Our target is peptide-methionine (R)-S-oxide reductase from Alphaproteobacteria.

Target sequence: MNKNLTPEQKHILHEKGTEPSGSSPLNYEKRKGDYYCVGCGTKLFESNRKYESGTGWPSFFEELPNVFETKIDNSIGSPRTEYHCKKCGGHHGHIFDDGPKPTGKRYCNNGLCLVFVAKK

Starting nanobody, numbered sequentially along the chain: QVQLVETGGGLVQAGGSLRLSCAASGNINKFQLMGWYRQAPGKQRELVAAIISGVVEEYADSVQGRFTISRDNAKNAVYLQMNSLTPEDTAVYFCNALGLDKRNPHALKDYWGQGTQVTVSS

Structure prediction before any mutation:
Amino acid sequence: MNKNLTPEQKHILHEKGTEPSGSSPLNYEKRKGDYYCVGCGTKLFESNRKYESGTGWPSFFEELPNVFETKIDNSIGSPRTEYHCKKCGGHHGHIFDDGPKPTGKRYCNNGLCLVFVAKK
Amino acid sequence: QVQLVETGGGLVQAGGSLRLSCAASGNINKFQLMGWYRQAPGKQRELVAAIISGVVEEYADSVQGRFTISRDNAKNAVYLQMNSLTPEDTAVYFCNALGLDKRNPHALKDYWGQGTQVTVSS
Repeated sequence: MNKNLTPEQKHILHEKGTEPSGSSPLNYEKRKGDYYCVGCGTKLFESNRKYESGTGWPSFFEELPNVFETKIDNSIGSPRTEYHCKKCGGHHGHIFDDGPKPTGKRYCNNGLCLVFVAKK
Repeated sequence: QVQLVETGGGLVQAGGSLRLSCAASGNINKFQLMGWYRQAPGKQRELVAAIISGVVEEYADSVQGRFTISRDNAKNAVYLQMNSLTPEDTAVYFCNALGLDKRNPHALKDYWGQGTQVTVSS
């Protein structure tokens, strides 16, 4: 368990907060590398699964196998699929069906939940 | 301002060992990532090893089993033990850390050291 979470990271991971749209520098991250859970260090996404969605949150069309659990979230009056880290339970965001091929999925992730490690 | 200071580089014979150290100075903050990159002449910089979220170690395939990353939380420092060195390990080694950006508390900022030269002779 990461002992160095900021109050805002704790709010998102443990209390299902959402960072402001456009706030994460990961919206503009284009280097090859991997994205890890800030809560526990689990590798969650590879950069070749990241894409520009236009939403202002870091977006991926596919996760690494078996890294997340999901549940139905009714907090905005219609159901959304919430996802959270399987290892630590930290909230990451919501999955939508408006993503690109090959999966058709969009993993809309709070950037404060991620640590990017560039290969170069 | 946060500064990263590398020490421990130098010249070593093939098969030898070196230990690199990197310590943060200044206003020491919590880091979400600490690690090492290297750049050999004529090559792109590459990841060597990292401690991610304070708990997970990652290594480049080329150094797995020979290099060990560790950290000292009290000193806010990271170390790279390099064993069984070969001439292919010759490079400038850079300490890297990811921490909170004081100007934007919603964003993490990369910090880089100046680099330390490691030269492995045959």

Nothing here is measured: every structure and outcome comes from a computational prediction.

## Step 1: L33F, I52W, V55I

We begin by enlarging three hydrophobic binder residues. L33 in CDR1 touches target V117, while in CDR2, I52 meets target Y36, V115 and V117, and V55 meets target M1 and C40.

Predicted affinity falls sharply. The variant cannot be placed reliably on the target, so crowding by the new rings is only a guess. The starting design remains the incumbent, our best so far.

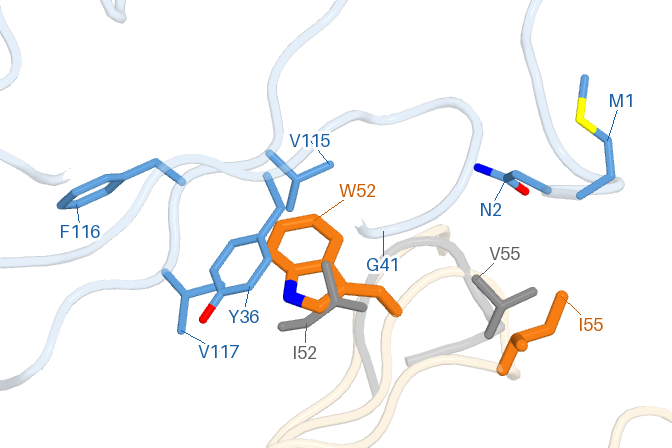
I52W and V55I laid onto the earlier pose near target M1, Y36, V115 and V117, with old side chains gray, new ones orange and target residues blue. In every panel, a dashed line is a polar contact in that particular model; the description keeps to bonds found in a majority of the models.

## Step 2: V55I

Now take V55I alone, at the valine beside target M1 and C40.

Predicted affinity rises, and this becomes the incumbent. Isoleucine keeps the same partners, and its extra carbon probably fills the space between them better. That points to the aromatic substitutions as the trouble in step 1.

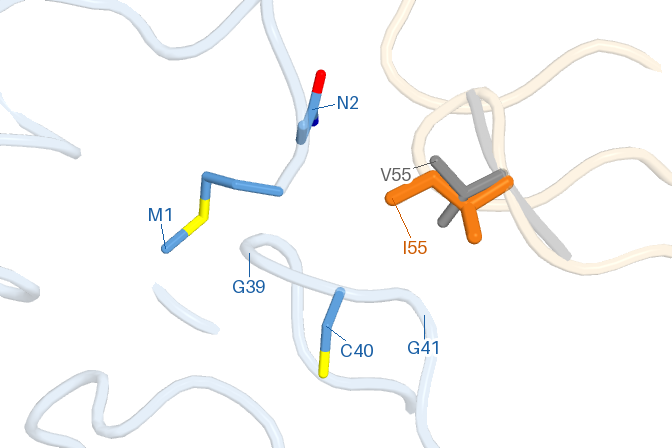
V55I beside target M1 and C40.

## Step 3: K30L, F31E

Over in CDR1, binder K30 rests against target N4, which binder F31 only grazes.

The result is a large fall in predicted affinity. E31 hydrogen-bonds to target N4, but L30 has no stable partner, and binder Q32 and H106 lose contacts. The new bond apparently cannot repay those losses.

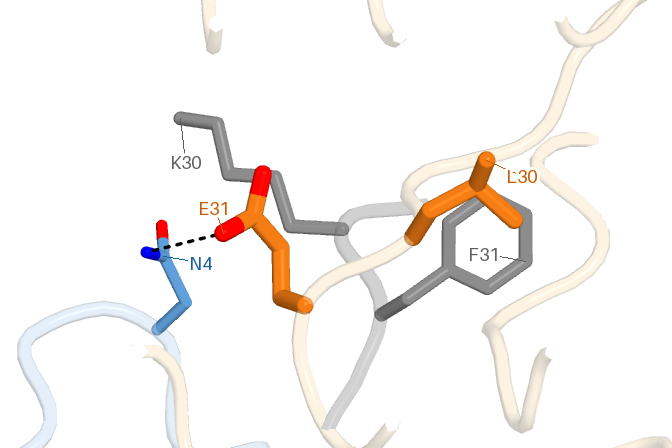
K30L and F31E near target N4.

## Step 4: V56N, H106Y

Binder V56 lies against target G41, and H106 in CDR3 touches target E8, P20 and S23.

Predicted affinity rises, so we carry both substitutions forward. N56 hydrogen-bonds to the backbone of target G41, while Y106 spreads across target E19, P20, S23 and L112. Binder E58 also gains a salt bridge to target K43. An amide suits an accessible backbone and a larger ring can cover more surface, so either substitution could be responsible.

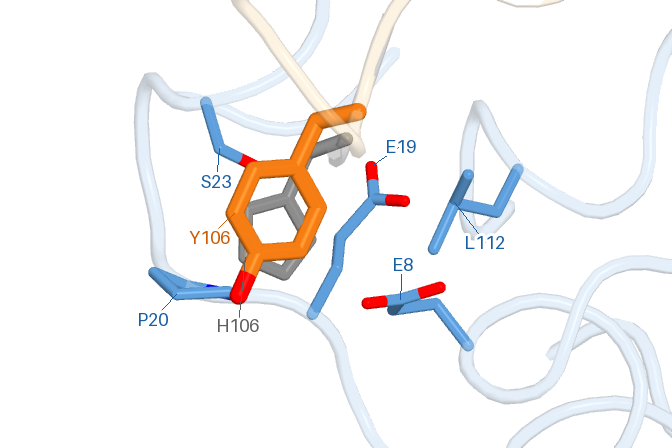
H106Y among target E8, E19, P20, S23 and L112.

## Step 5: Q32R, P105L, Y106F

Binder Q32 hydrogen-bonds to target N2, Q9 and the N4 backbone, and touches V38. Binder P105 meets target E8, and Y106 covers the patch around target P20.

Here predicted affinity falls steeply, with no trustworthy pose to inspect. Arginine may be too long for glutamine's polar niche, but we cannot separate the three effects.

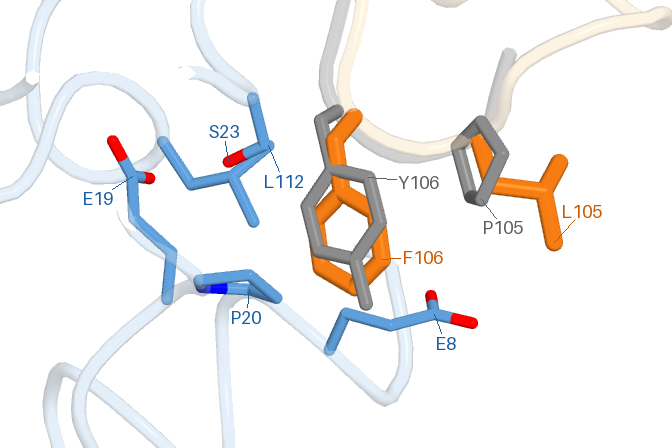
P105L and Y106F near target E8, E19, P20, S23 and L112.

## Step 6: L33S, E58K, D110N

Binder L33 touches target V117, E58 meets target Y36 and pairs with K43, and binder D110 has no consistent partner in the incumbent.

Predicted affinity falls a long way. K58 now puts a positive charge beside target K43, S33 only skims target V115 and V117, and N110 brushes target R31. Repulsion and lost hydrophobic contact are both plausible costs.

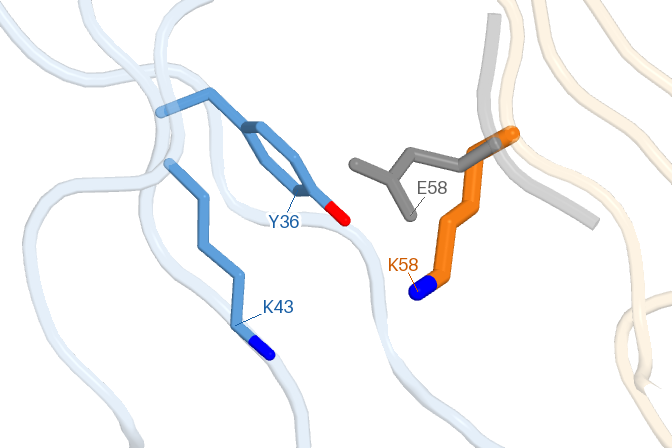
E58K beside target Y36 and K43.

## Step 7: I52V, S53L, A107F

Binder I52 currently touches target Y36, G41 and V115. Its neighbour S53 sits against target N2 and C40, hydrogen-bonding to the backbone of C37 and V38. Binder A107 meets target P25.

We get a steep fall in predicted affinity. V52 retains only target Y36, L53 shifts to target V38 and V115, and F107 stays on target P25. Notice that binder Q32 loses its hydrogen bonds, suggesting that the disturbance spreads to CDR1.

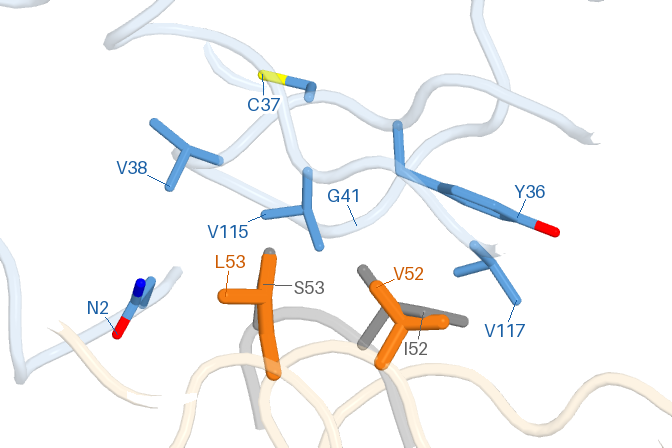
I52V and S53L near target Y36, V38 and V115.

## Step 8: L33W

This single substitution replaces the binder leucine resting on target V117.

Predicted affinity falls sharply. Tryptophan reaches both V115 and V117 on the target strand, but the salt bridge from binder E58 to target K43 disappears. The bulky ring may nudge the binder out of position, so added local contact need not help.

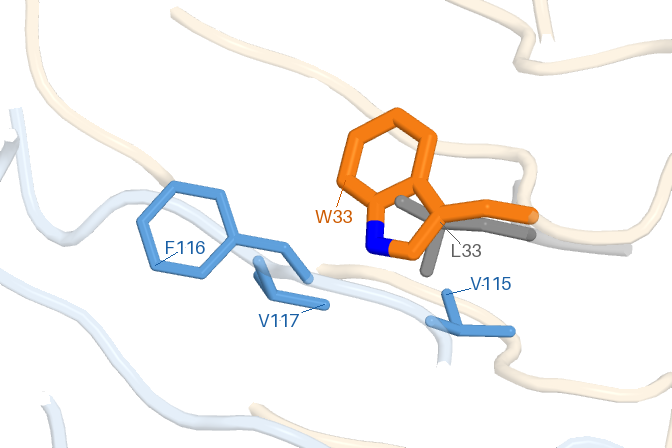
L33W against target V115, F116 and V117.

## Step 9: K30Y, I52E, S53N

Binder K30 touches target N4, I52 lies on target Y36, G41 and V115, and S53 bonds to the target backbone at C37 and V38.

The fall in predicted affinity is large, and no dependable pose emerges. Placing glutamate on a mostly hydrophobic patch could be costly, though we have no contacts to confirm it.

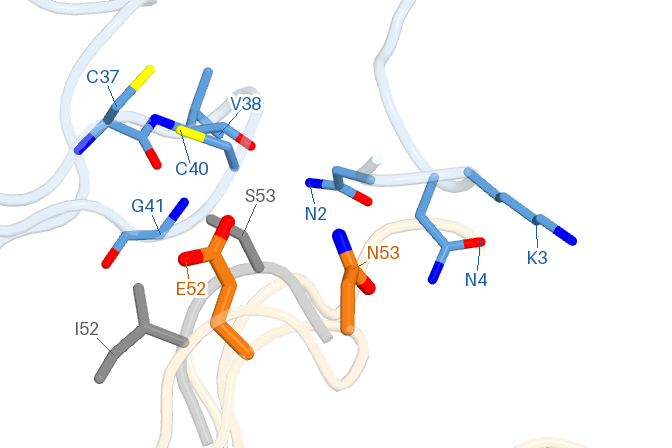
I52E and S53N laid onto the earlier pose near target N2, V38, C40 and G41.

## Step 10: F31L

Back in CDR1, binder F31 makes only glancing contact with target N4.

Predicted affinity is essentially unchanged, and we keep the incumbent. Leucine is just as peripheral, which probably explains the tolerance. Binder K30 and L33 pick up contacts without evident benefit.

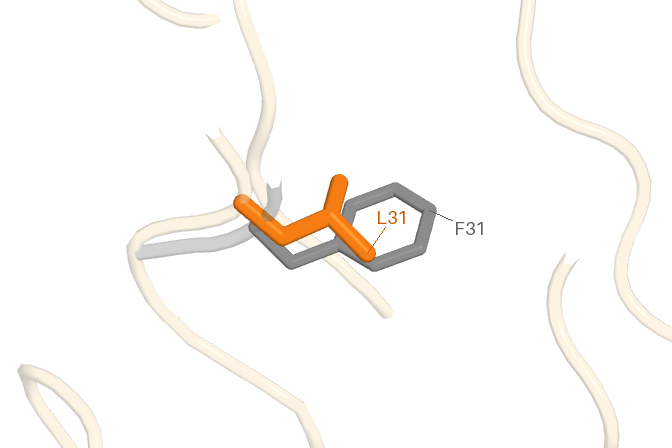
F31L, with no target residue near enough to draw.

## Step 11: Q32H, S53D

Both of these binder residues make hydrogen bonds: Q32 to target N2, N4 and Q9, and S53 to target C37 and V38.

Predicted affinity falls heavily. H32 keeps the bonds to target N2 and Q9 but loses the N4 backbone bond, and D53 touches only target N2. Aspartate may be poorly suited to nearby backbone carbonyls, and histidine may be an incomplete substitute for glutamine.

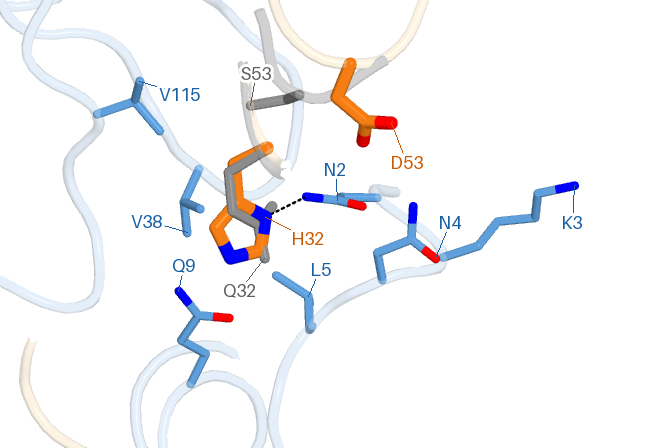
Q32H and S53D near target N2, N4, Q9 and V38.

## Step 12: S53L, I55V

Binder S53 nestles against the target loop around V38 and C40, while I55 touches target M1 and C40.

This pair makes predicted affinity fall. L53 contacts target N2, V38, C40 and G41, but V55 hardly reaches C40, and binder Q32 loses its bonds to target N4 and Q9. Undoing step 2 probably contributes, and as in step 7, leucine at 53 comes with a disturbed Q32.

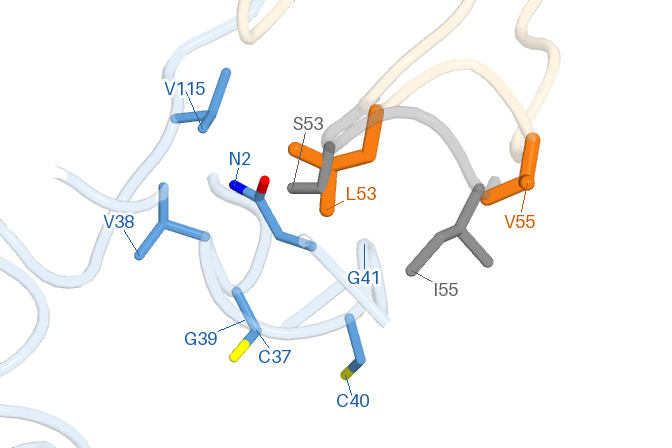
S53L and I55V beside target N2, V38, C40 and G41.

## Step 13: S53I, P105E

Again we replace binder S53, with its bonds to the target backbone, now together with P105, which touches target E8.

Predicted affinity falls. I53 meets target N2, V38, C40 and G41, while binder I55 loses contact with C40. E105 sits against the like-charged target E8. Crowding, repulsion or both could explain it.

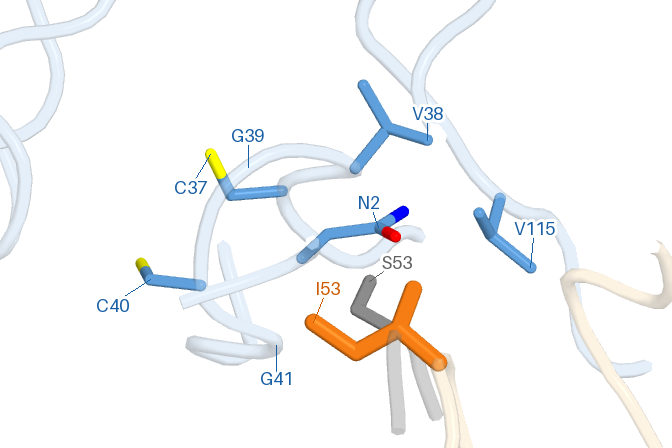
S53I beside target N2, V38, C40 and G41.

## Step 14: S53A, L100N, P105I

Binder S53 bonds to the backbone of target C37 and V38, L100 grazes target T6, and P105 meets target E8.

Predicted affinity rises, and all three substitutions enter the incumbent. A53 still touches target N2 and C40, N100 settles against target T6, and I105 keeps target E8. We cannot assign the credit, but serine's hydrogen bonds are dispensable in this combination. Small size may be what matters at 53.

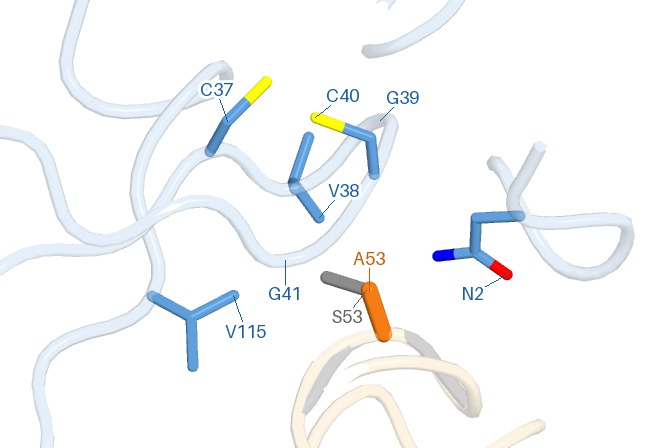
S53A near target N2, C37, V38 and C40.

## Step 15: Y106P

Consider binder Y106 alone, lying across target E19, P20, S23 and L112.

With proline there, predicted affinity falls. The new residue makes no lasting target contact, so losing the ring's broad footprint is the likely cost, perhaps along with a change in loop shape.

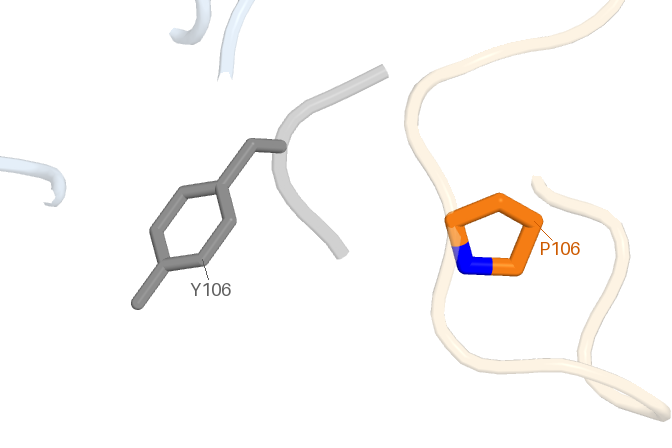
Y106P with the old binder laid onto the new pose and no target residue near enough to draw.

## Step 16: Q32L, D101N, I105P

Binder Q32 holds its bonds to target N2, N4 and Q9, D101 has no regular partner, and I105 touches target E8.

We see predicted affinity fall. L32 contacts target V38 and V115, but its side chain cannot hydrogen-bond. N101 remains unengaged and P105 still meets target E8, making the lost polar network our leading suspect.

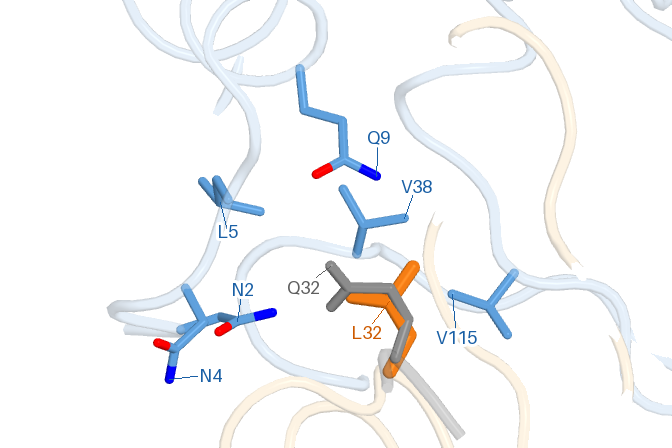
Q32L among target N2, N4, Q9, V38 and V115.

## Step 17: N100D, Y106L

Binder N100 rests on target T6, and Y106 spans target E19, P20, S23 and L112.

Predicted affinity falls, and the incumbent stands. D100 scarcely reaches target T6, while L106 keeps only target P20 and S23. The smaller footprint fits what we saw in step 15, although the new charge may also matter.

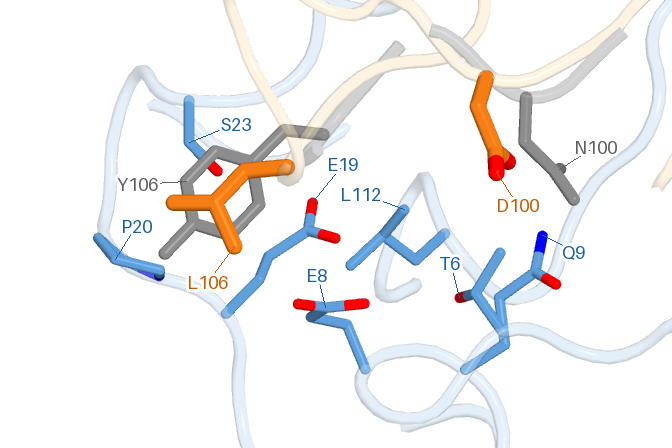
N100D and Y106L near target T6, E19, P20, S23 and L112.

## What this target wants

The best design is the incumbent from step 14, carrying S53A, V55I, V56N, L100N, P105I and H106Y. Its predicted affinity is far above that of the starting nanobody, and its interface is modelled with confidence.

Final sequence: QVQLVETGGGLVQAGGSLRLSCAASGNINKFQLMGWYRQAPGKQRELVAAIIAGINEEYADSVQGRFTISRDNAKNAVYLQMNSLTPEDTAVYFCNALGNDKRNIYALKDYWGQGTQVTVSS

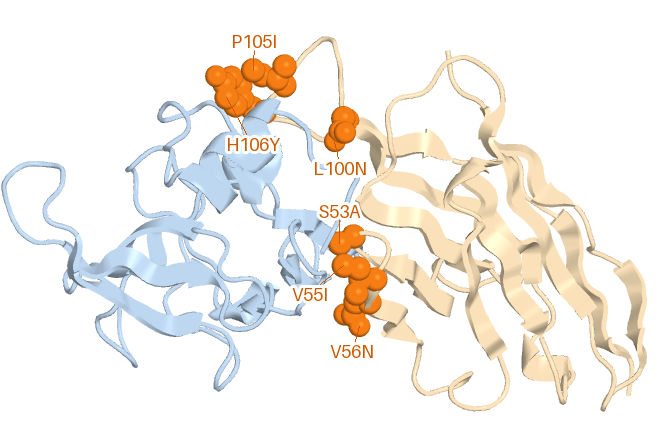
The final complex, with the target pale blue, the binder pale orange and side chains that differ from the start as orange spheres.

So what do the predictions favor? In CDR1, they favor glutamine at 32, bonding to target N2, N4 and Q9, and a medium-sized leucine at 33 on target V117. In CDR2, they favor isoleucines at 52 and 55, a small residue at 53, asparagine at 56 for the target G41 backbone, and glutamate at 58 opposite target K43.

In CDR3, they favor a broad tyrosine ring at 106, accompanied by N100 and I105 against target T6 and E8. Binder framework residues Y37 and L47, never varied here, bond to the target backbone at A118 and K119.

The predictions argue against tryptophan at 33 and proline at 106. More tentatively, since these substitutions come in groups, they discourage bulk or charge at 52 and 53, replacing Q32, and like charges facing target K43 or E8.